Q: The target is a regulatory protein from Alphaproteobacteria: MKSFLRICTALAVFAFPSMGWTDVNLLMAEEPGCSWCARWNAEVGDAYHLTDEGRTAPLQRFDLHDGPPDGVTLKSGIYFTPTFVLVKDGVELSRIEGYPGEDFFWGFLARMLENAGLPAGEPTQDNG

The starting antibody Fv, numbered sequentially along each chain, is: VH: QVQLVQSGAEVKKPGSSVKVSCKASGGTLNDYFVHWVRQAPGQGLEWMGGIVPSIGIADYNQRFKGRVTITADESTSTAYMELSSLRSEDTAVYYCARNAGPETQPNLLAYWGQGTLVTVSS VL: DIVMTQTPLSLSVTPGQPASISCRSSQSLEFSPGKNSLHWYLQKPGQSPQLLIYFVSNRASGVPDRFSGSGSGTDFTLKISRVEAEDVGVYYCMQTLELRLTFGQGTKLEIK

Co-folded model of the target and the binder:
């Protein structure tokens, strides 16, 4: 019975480091032939990573038919492309279904981040 | 179950302004798309603009050339549409409408107010 | 602007008979594969418009199954399998592909 202590130690190590990470992303469900996705890409997408919001919640795209990235828990199915899902540590906090236009997209995203306690407005400079 | 209750009919002179209110009863407007649509007598439906009160962002039909201003008051769950420099062709019933669910199907006009008749006459 | 064109503009139907209303858009309303942002409204006499059909073929709550919608791209159809007296009013198609929402001119349905 010498392996019992190793199993307990391994489980504690895996659980504790994962629980200490905060990883925030904006997921974008998309698919080929999505004209609302093309409009978002043209109006927002090329510059998204340059914004405070984009640095706070980096974009992660996935094809609707492939499903979300591994480890993501959604509150409900996705029926529209694009659908944007704010996730923290793989758990959905809120979403924007469809593309309501550039000004509304930014407004909803800013509110979603604020409601999550992640207000965009500070530079995400990496000091090391 | 949500009801959109609009302000009463108005008679206005050309060149003046009108401000129509739309209040949610048994629900809220705050996280919803609230749209304004008008219907001149014997005519079809014309979209004027919309707002999401919780984010304070509005968009407008450019046909009105900046004569329309759409605002909201979150504390009272009320949206407003103001049309300035009124003309006789602005005589219409003005409707507010809201989408069905917060942040979903944003432009479906699922719930409609009773309408507000604005008559512009000299 | 996306122009929405309805035909016919007026329709007179004997009770119990079918009715069909066409809506054509100036550009495709497909926002993703197989999904089109085309909706139908009914305005009964003296009432506000009410949502009837959304995303081409989905009936709104409380809408009888004698109402059906079909179409894709630029051509859409609303059908009533058996017209009843309460179906009188003006039918509008409306697009939500763009934020500047546009309606068809309306089709007035009357009972003979």
């Amino acid at each position: 019975m010498k392996s019992f202590l190793r199993i307990c130690t391994a489980l504690a190590v895996f659980a504790f480091p994962s629980m200490g990470w905060t990883d925030v992303n904006l997921l974008m469900a998309e698919e080929p032939g999505c004209s609302w996705c093309a409009r978002w890409n043209a109006e927002v997408g090329d510059a998204y990573h340059l914004t405070d919001e984009g640095r706070t919640a980096p974009l992660q795209r996935f094809d609707l038919h492939d499903g979300p990235p591994d480890g993501v828990t959604l509150k409900s199915g996705i029926y529209f492309t694009p659908t944007f899902v704010l996730v923290k540590d793989g758990v959905e906090l809120s979403r924007i279904e469809g593309y309501p236009g550039e000004d509304f997209f930014w407004g909803f995203l800013a509110r979603m981040l604020e409601n999550a306690g992640l207000p965009a407005g500070e530079p995400t400079q990496d000091n090391g | 179950q949500v009801q959109l209750v609009q302000s009463g009919a108005e008679v206005k002179k050309p060149g003046s302004s009108v401000k129509v209110s739309c209040k949610a009863s048994g629900g809220t407007l705050n996280d919803y798309f609230v749209h304004w649509v008008r219907q001149a007598p014997g005519q079809g439906l014309e979209w004027m603009g919309g707002i999401v009160p919780s984010i304070g962002i509005a968009d407008y039909n450019q046909r009105f050339k900046g004569r329309v201003t759409i605002t909201a008051d979150e504390s009272t769950s009320t949206a407003y549409m103001e049309l300035s420099s009124l003309r006789s062709e602005d005589t219409a019933v003005y409707y507010c409408a809201r989408n069905a669910g917060p942040e979903t199907q944003p432009n479906l006009l699922a719930y409609w107010g009773q309408g507000t008749l604005v008559t512009v006459s000299s | 602007d996306i122009v929405m064109t309805q035909t016919p503009l007026s329709l007179s139907v004997t009770p119990g008979q079918p009715a069909s209303i066409s809506c054509r858009s100036s550009q495709s309303l497909e926002f993703s594969p197989g999904k089109n942002s085309l909706h139908w409204y009914l305005q009964k006499p003296g009432q506000s418009p009410q949502l009837l059909i959304y995303f081409v073929s989905n009936r709104a709550s409380g809408v009888p199954d004698r109402f059906s919608g079909s179409g894709s791209g630029t051509d859409f159809t609303l059908k009533i399998s058996r017209v009843e007296a309460e179906d009188v009013g003006v039918y509008y198609c409306m697009q939500t592909l763009e934020l500047r929402l546009t309606f068809g001119q309306g089709t007035k349905l009357e009972i003979k």

A: Every structure and binding effect described here is computed, not measured.

Q: Is predicted binding preserved, improved or reduced by light L97Y, in CDR-L3?

A: Improved, making this the best design so far. Leucine rests against target W36, with backbone hydrogen bonds to target W36 and R39. Tyrosine keeps only the W36 bond but adds one to target S35, while light S37 now meets W36. The new polar contact may explain the gain.

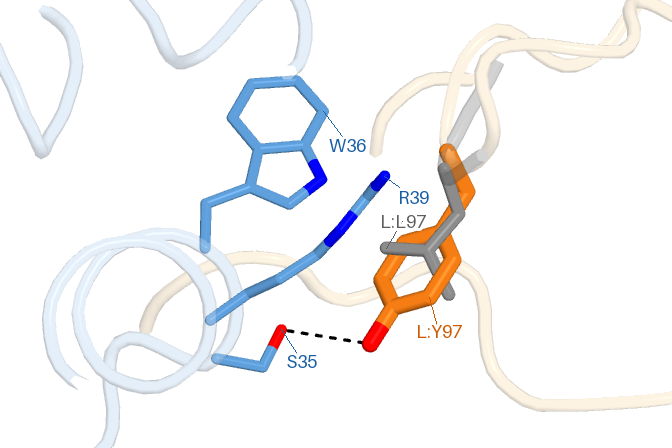
Light L97Y near target S35, W36 and R39, with the old side chain gray, the new one orange and target residues blue. The close-ups each come from a single predicted structure, whose polar contacts are dashed; the discussion ignores those that don't recur across predictions.

Q: Is heavy E103H, in CDR-H3, an upgrade or a downgrade?

A: Neither; it is predicted to be a sideways move and is not kept. Glutamate lies against target R95. Histidine instead reaches target F108 and M112 and forms a backbone hydrogen bond with target E97, yet these contacts bring no clear benefit.

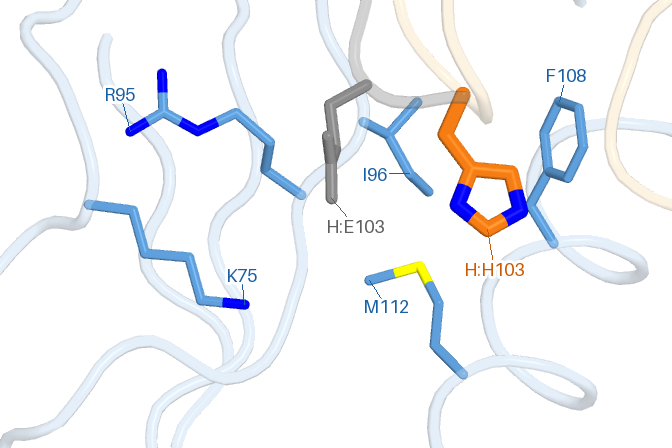
Heavy E103H with target K75, R95, I96, F108 and M112.

Q: Is light Y97T better, worse or the same as the best design so far?

A: Worse in the predictions, so tyrosine stays. Threonine's backbone bonds to target W36 and R39, as leucine's does, but both this position and light E30 lose their hydrogen bonds to target S35. A hydroxyl on a short side chain apparently cannot stand in for tyrosine.

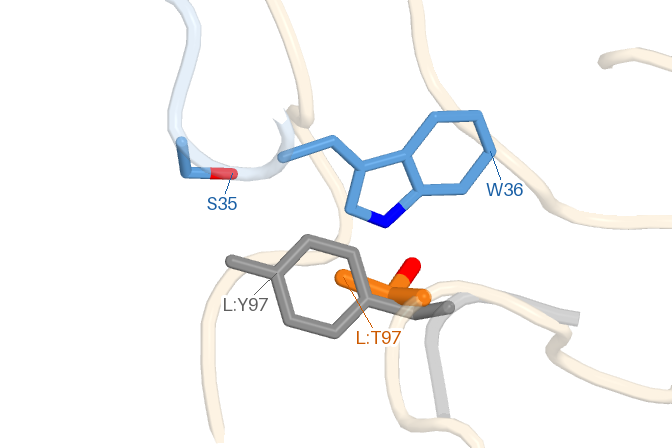
Light Y97T beside target S35 and W36.

Q: Would you expect heavy E103Y to help the binder engage the target?

A: Yes, it should help, and it is carried forward. The residue leaves target R95 for the hydrophobic I96, F108 and M112, and its backbone pairs with target E97. Histidine makes most of these contacts without a gain, so the difference may be tyrosine's larger, less polar ring, which also reaches I96.

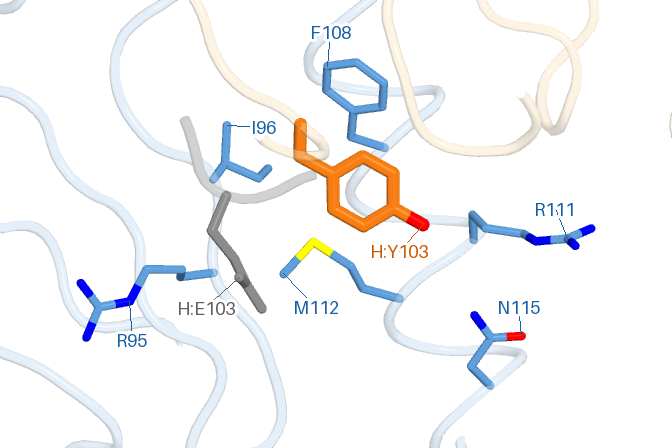
Heavy E103Y near target R95, I96, F108 and M112, with the old binder laid onto the new pose.

Q: Assume heavy F33I is introduced in CDR-H1. Is binding predicted to drop?

A: No, it is predicted to stay level, and phenylalanine is retained. Isoleucine gives up target P100 but still touches target F104 and F108, while nearby binder contacts rearrange. An aromatic ring does not seem essential here.

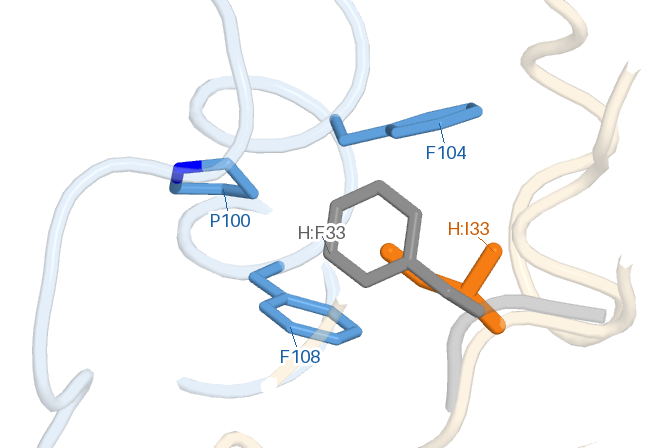
Heavy F33I near target P100, F104 and F108, with the old binder laid onto the new pose.

Q: Does heavy Y103V hurt predicted binding?

A: Yes, so it is set aside. Valine keeps target F108 but loses I96, M112 and the backbone bond to E97. Although hydrophobic, it is probably too short to span this patch.

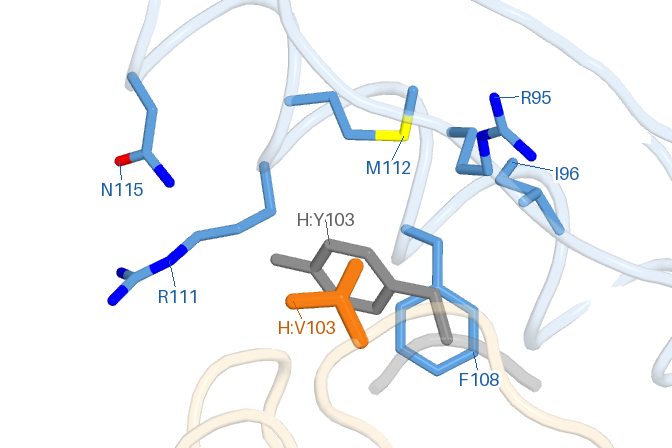
Heavy Y103V with target I96, F108, R111 and M112.

Q: Does light S32I, in CDR-L1, preserve, improve or reduce modelled binding?

A: It reduces it sharply. Serine hydrogen-bonds to target E31 and T81, including the T81 backbone. Isoleucine merely leans on target E31 and C34, and neighboring light P33 loses its hold on both. A bulky side chain without a hydroxyl seems to fit this polar spot poorly.

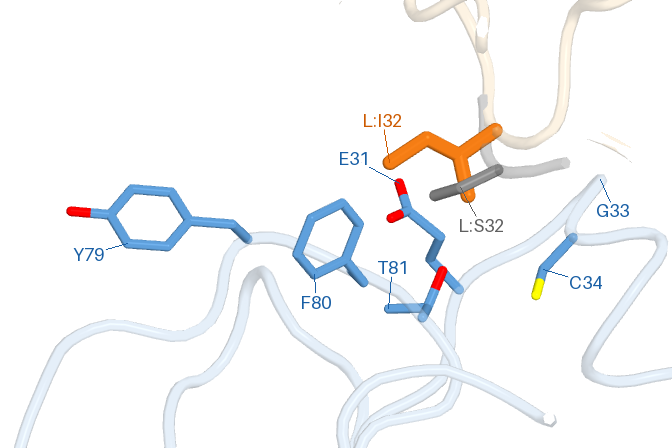
Light S32I among target E31, C34, F80 and T81.

Q: Is light P33K, next door, an upgrade or a downgrade?

A: A large predicted downgrade. Proline nestles against target E31, G33 and C34, whereas lysine only grazes G33, and light Y97 stops packing against target W36. Proline's compact, rigid ring may shape CDR-L1 to match this target loop.

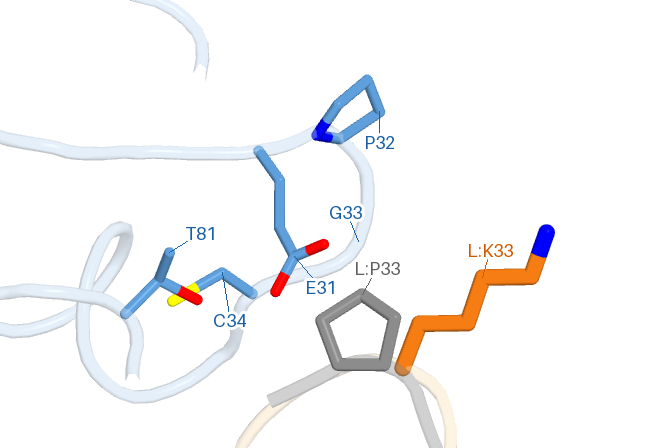
Light P33K with target E31, P32, G33, C34 and T81.

Q: Is heavy Y103D better, worse or the same as the best design so far?

A: Far worse, by prediction. Aspartate loses tyrosine's hydrophobic contacts and backbone bond, and scarcely reaches target E97. Heavy V52 and I55 also come away from target F108. A short, charged side chain probably suits neither the hydrophobic patch nor the acidic E97.

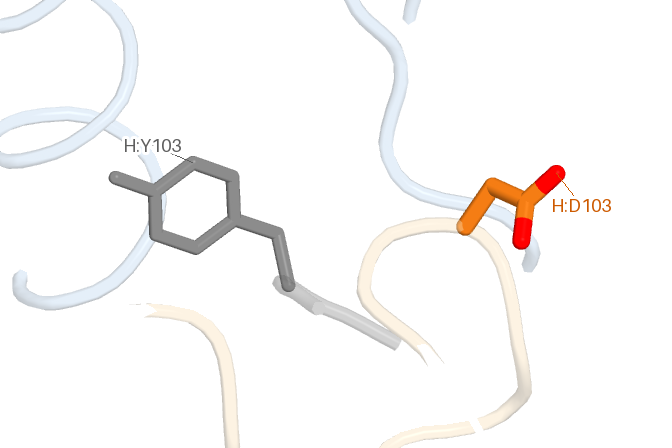
Heavy Y103D, with the old binder laid onto the new pose and no target residue close enough to draw.

Q: Would you expect light P33N to help engagement?

A: No, it should hinder it greatly, so proline stays. The asparagine design has no reliably predicted pose, so what replaces proline's contacts with target E31, G33 and C34 is unknown. The result is consistent with a need for proline's shape.

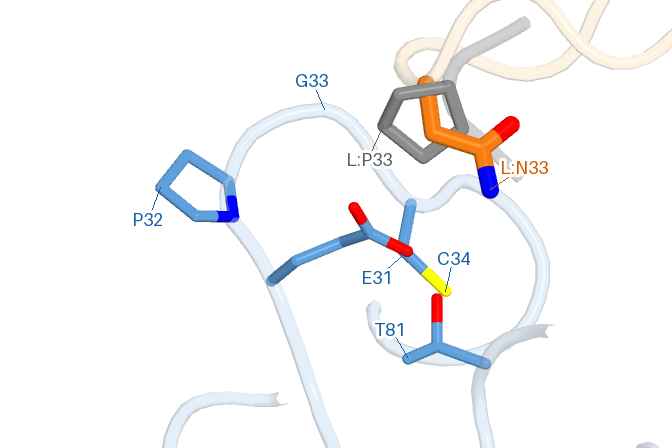
Light P33N laid onto the earlier design's pose, near target E31, G33 and C34.

Q: Suppose heavy F33Y is introduced. Is binding predicted to drop?

A: No, it is predicted to hold steady, and the mutation is not adopted. Like isoleucine, tyrosine keeps target F104 and F108 and loses P100. Its extra hydroxyl finds no evident partner.

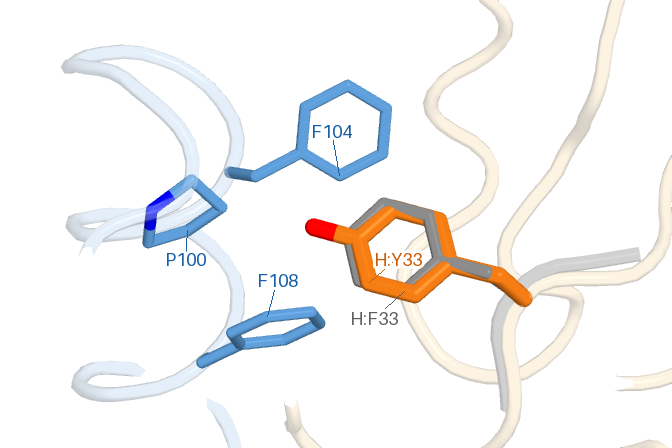
Heavy F33Y beside target P100, F104 and F108.

Q: Does light F31Q, in CDR-L1, hurt binding?

A: No, it is predicted to help, and it joins the two tyrosines in the best design so far. Phenylalanine lies against target W36 and F80, with backbone hydrogen bonds to target S35 and W36. Glutamine only brushes target W36 and T81, and light E30 loses its bond to S35. The contacts do not explain this gain.

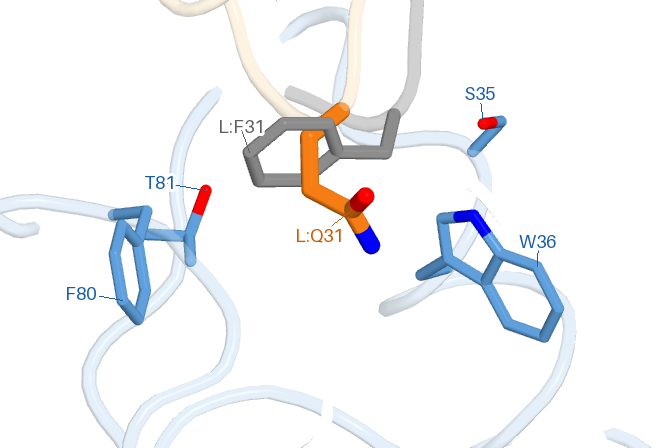
Light F31Q with target S35, W36, F80 and T81.

Q: With light Q31 in place, is predicted binding preserved, improved or reduced by light S32I?

A: Reduced, so serine stays. Here serine touches target F80 and T81 and hydrogen-bonds to the T81 backbone. Isoleucine trades these for target E31, while light P33 loses target E31 and G33. Both backgrounds suggest a preference for a small polar residue.

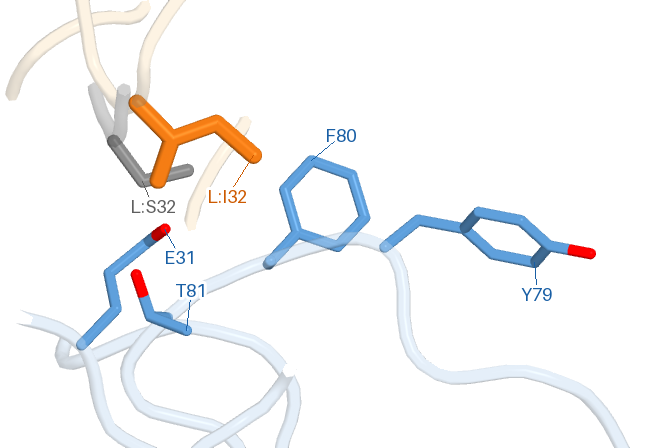
Light S32I near target E31, Y79, F80 and T81.

Q: Is heavy F33V an upgrade or a downgrade?

A: A predicted downgrade. Valine touches target F104 and F108 as phenylalanine does, and its neighbors rearrange as they do with the tolerated isoleucine, so the contacts leave the loss unexplained. Valine may simply be too small, though the two designs also differ at light position 31.

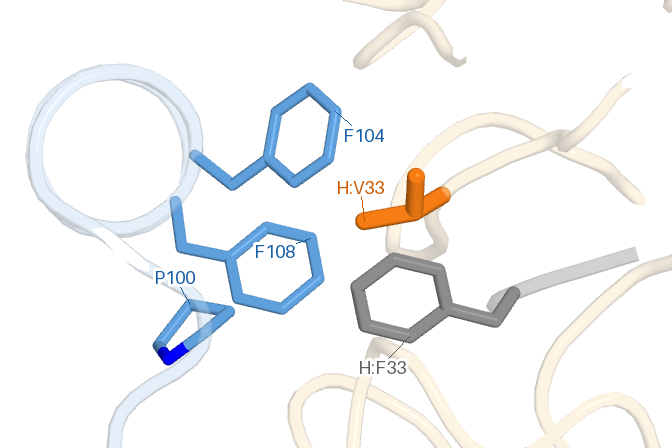
Heavy F33V with target P100, F104 and F108.

Q: Is light F55Y, in CDR-L2, better, worse or the same for binding?

A: It is computed to be worse. Phenylalanine sits against target F80, but tyrosine makes only glancing contact, and light S32 no longer packs against target T81. Light Q31 gains contacts with target S35 and W36 without making up the loss. The hydroxyl may disturb the fit around F80.

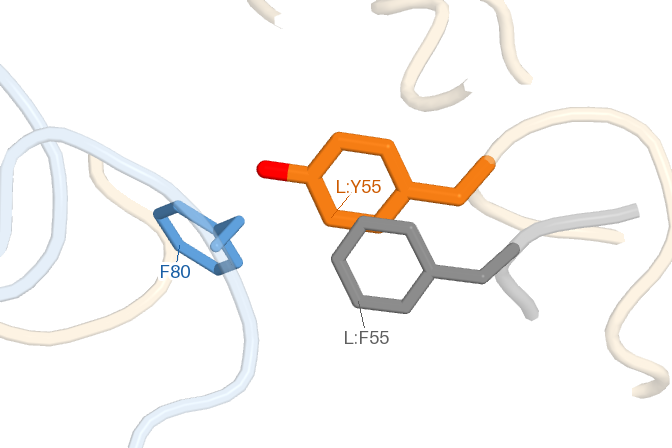
Light F55Y beside target F80.

Q: Would you expect heavy S54K, in CDR-H2, to help engagement?

A: No, it should hinder it severely. Both serine and lysine touch target R111, but with lysine the salt bridges from heavy D31 and E74 to R111 disappear, and heavy Y103 loses target I96. A positive charge beside the arginine plausibly repels it or competes for its acidic partners.

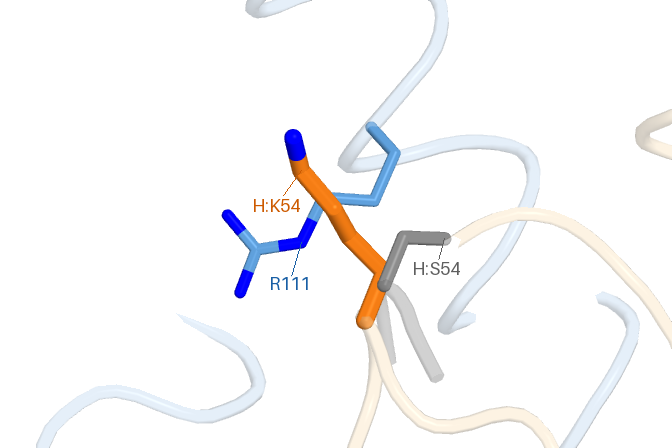
Heavy S54K beside target R111.

Q: Which design ranks best overall?

A: The one carrying light L97Y + heavy E103Y + light F31Q. Its predicted binding is far better than the starting design's, and its interface is modelled with confidence. Its sequence is: VH: QVQLVQSGAEVKKPGSSVKVSCKASGGTLNDYFVHWVRQAPGQGLEWMGGIVPSIGIADYNQRFKGRVTITADESTSTAYMELSSLRSEDTAVYYCARNAGPYTQPNLLAYWGQGTLVTVSS VL: DIVMTQTPLSLSVTPGQPASISCRSSQSLEQSPGKNSLHWYLQKPGQSPQLLIYFVSNRASGVPDRFSGSGSGTDFTLKISRVEAEDVGVYYCMQTYELRLTFGQGTKLEIK

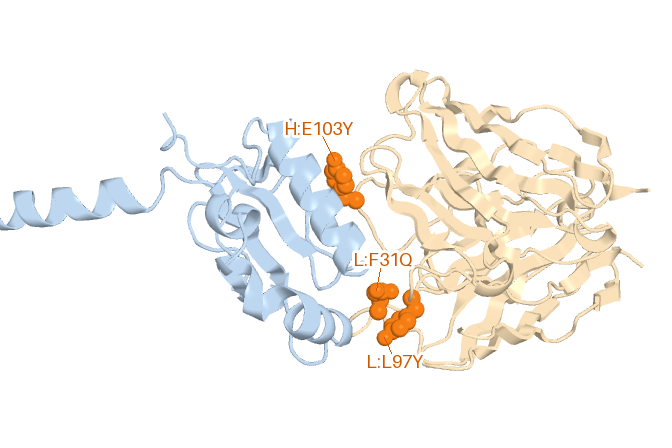
The whole final complex, with the target pale blue, the binder pale orange and side chains that differ from the start as orange spheres.

Q: What does this target want from a binder?

A: On the heavy chain, the predictions favor hydrophobic cover for the target's helical F104 and F108, supplied by heavy F33, V52 and I55. Heavy position 33 tolerates isoleucine or tyrosine. Heavy 103 does best as tyrosine, spanning target I96, F108 and M112 while its backbone pairs with the target strand at E97. Around target R111, they favor acidic heavy D31 and framework E74, with a small, neutral heavy S54.

On the light chain, they favor small, polar S32 at target T81, rigid P33 against target E31, G33 and C34, phenylalanine at 55 against target F80, and tyrosine at 97 for target S35 and W36. Glutamine outranks phenylalanine at light 31 despite touching less, so more contact is not always better.

The predictions disfavor valine or aspartate at heavy 103, valine at heavy 33, lysine at heavy 54, isoleucine at light 32, lysine or asparagine at light 33, tyrosine at light 55 and threonine at light 97.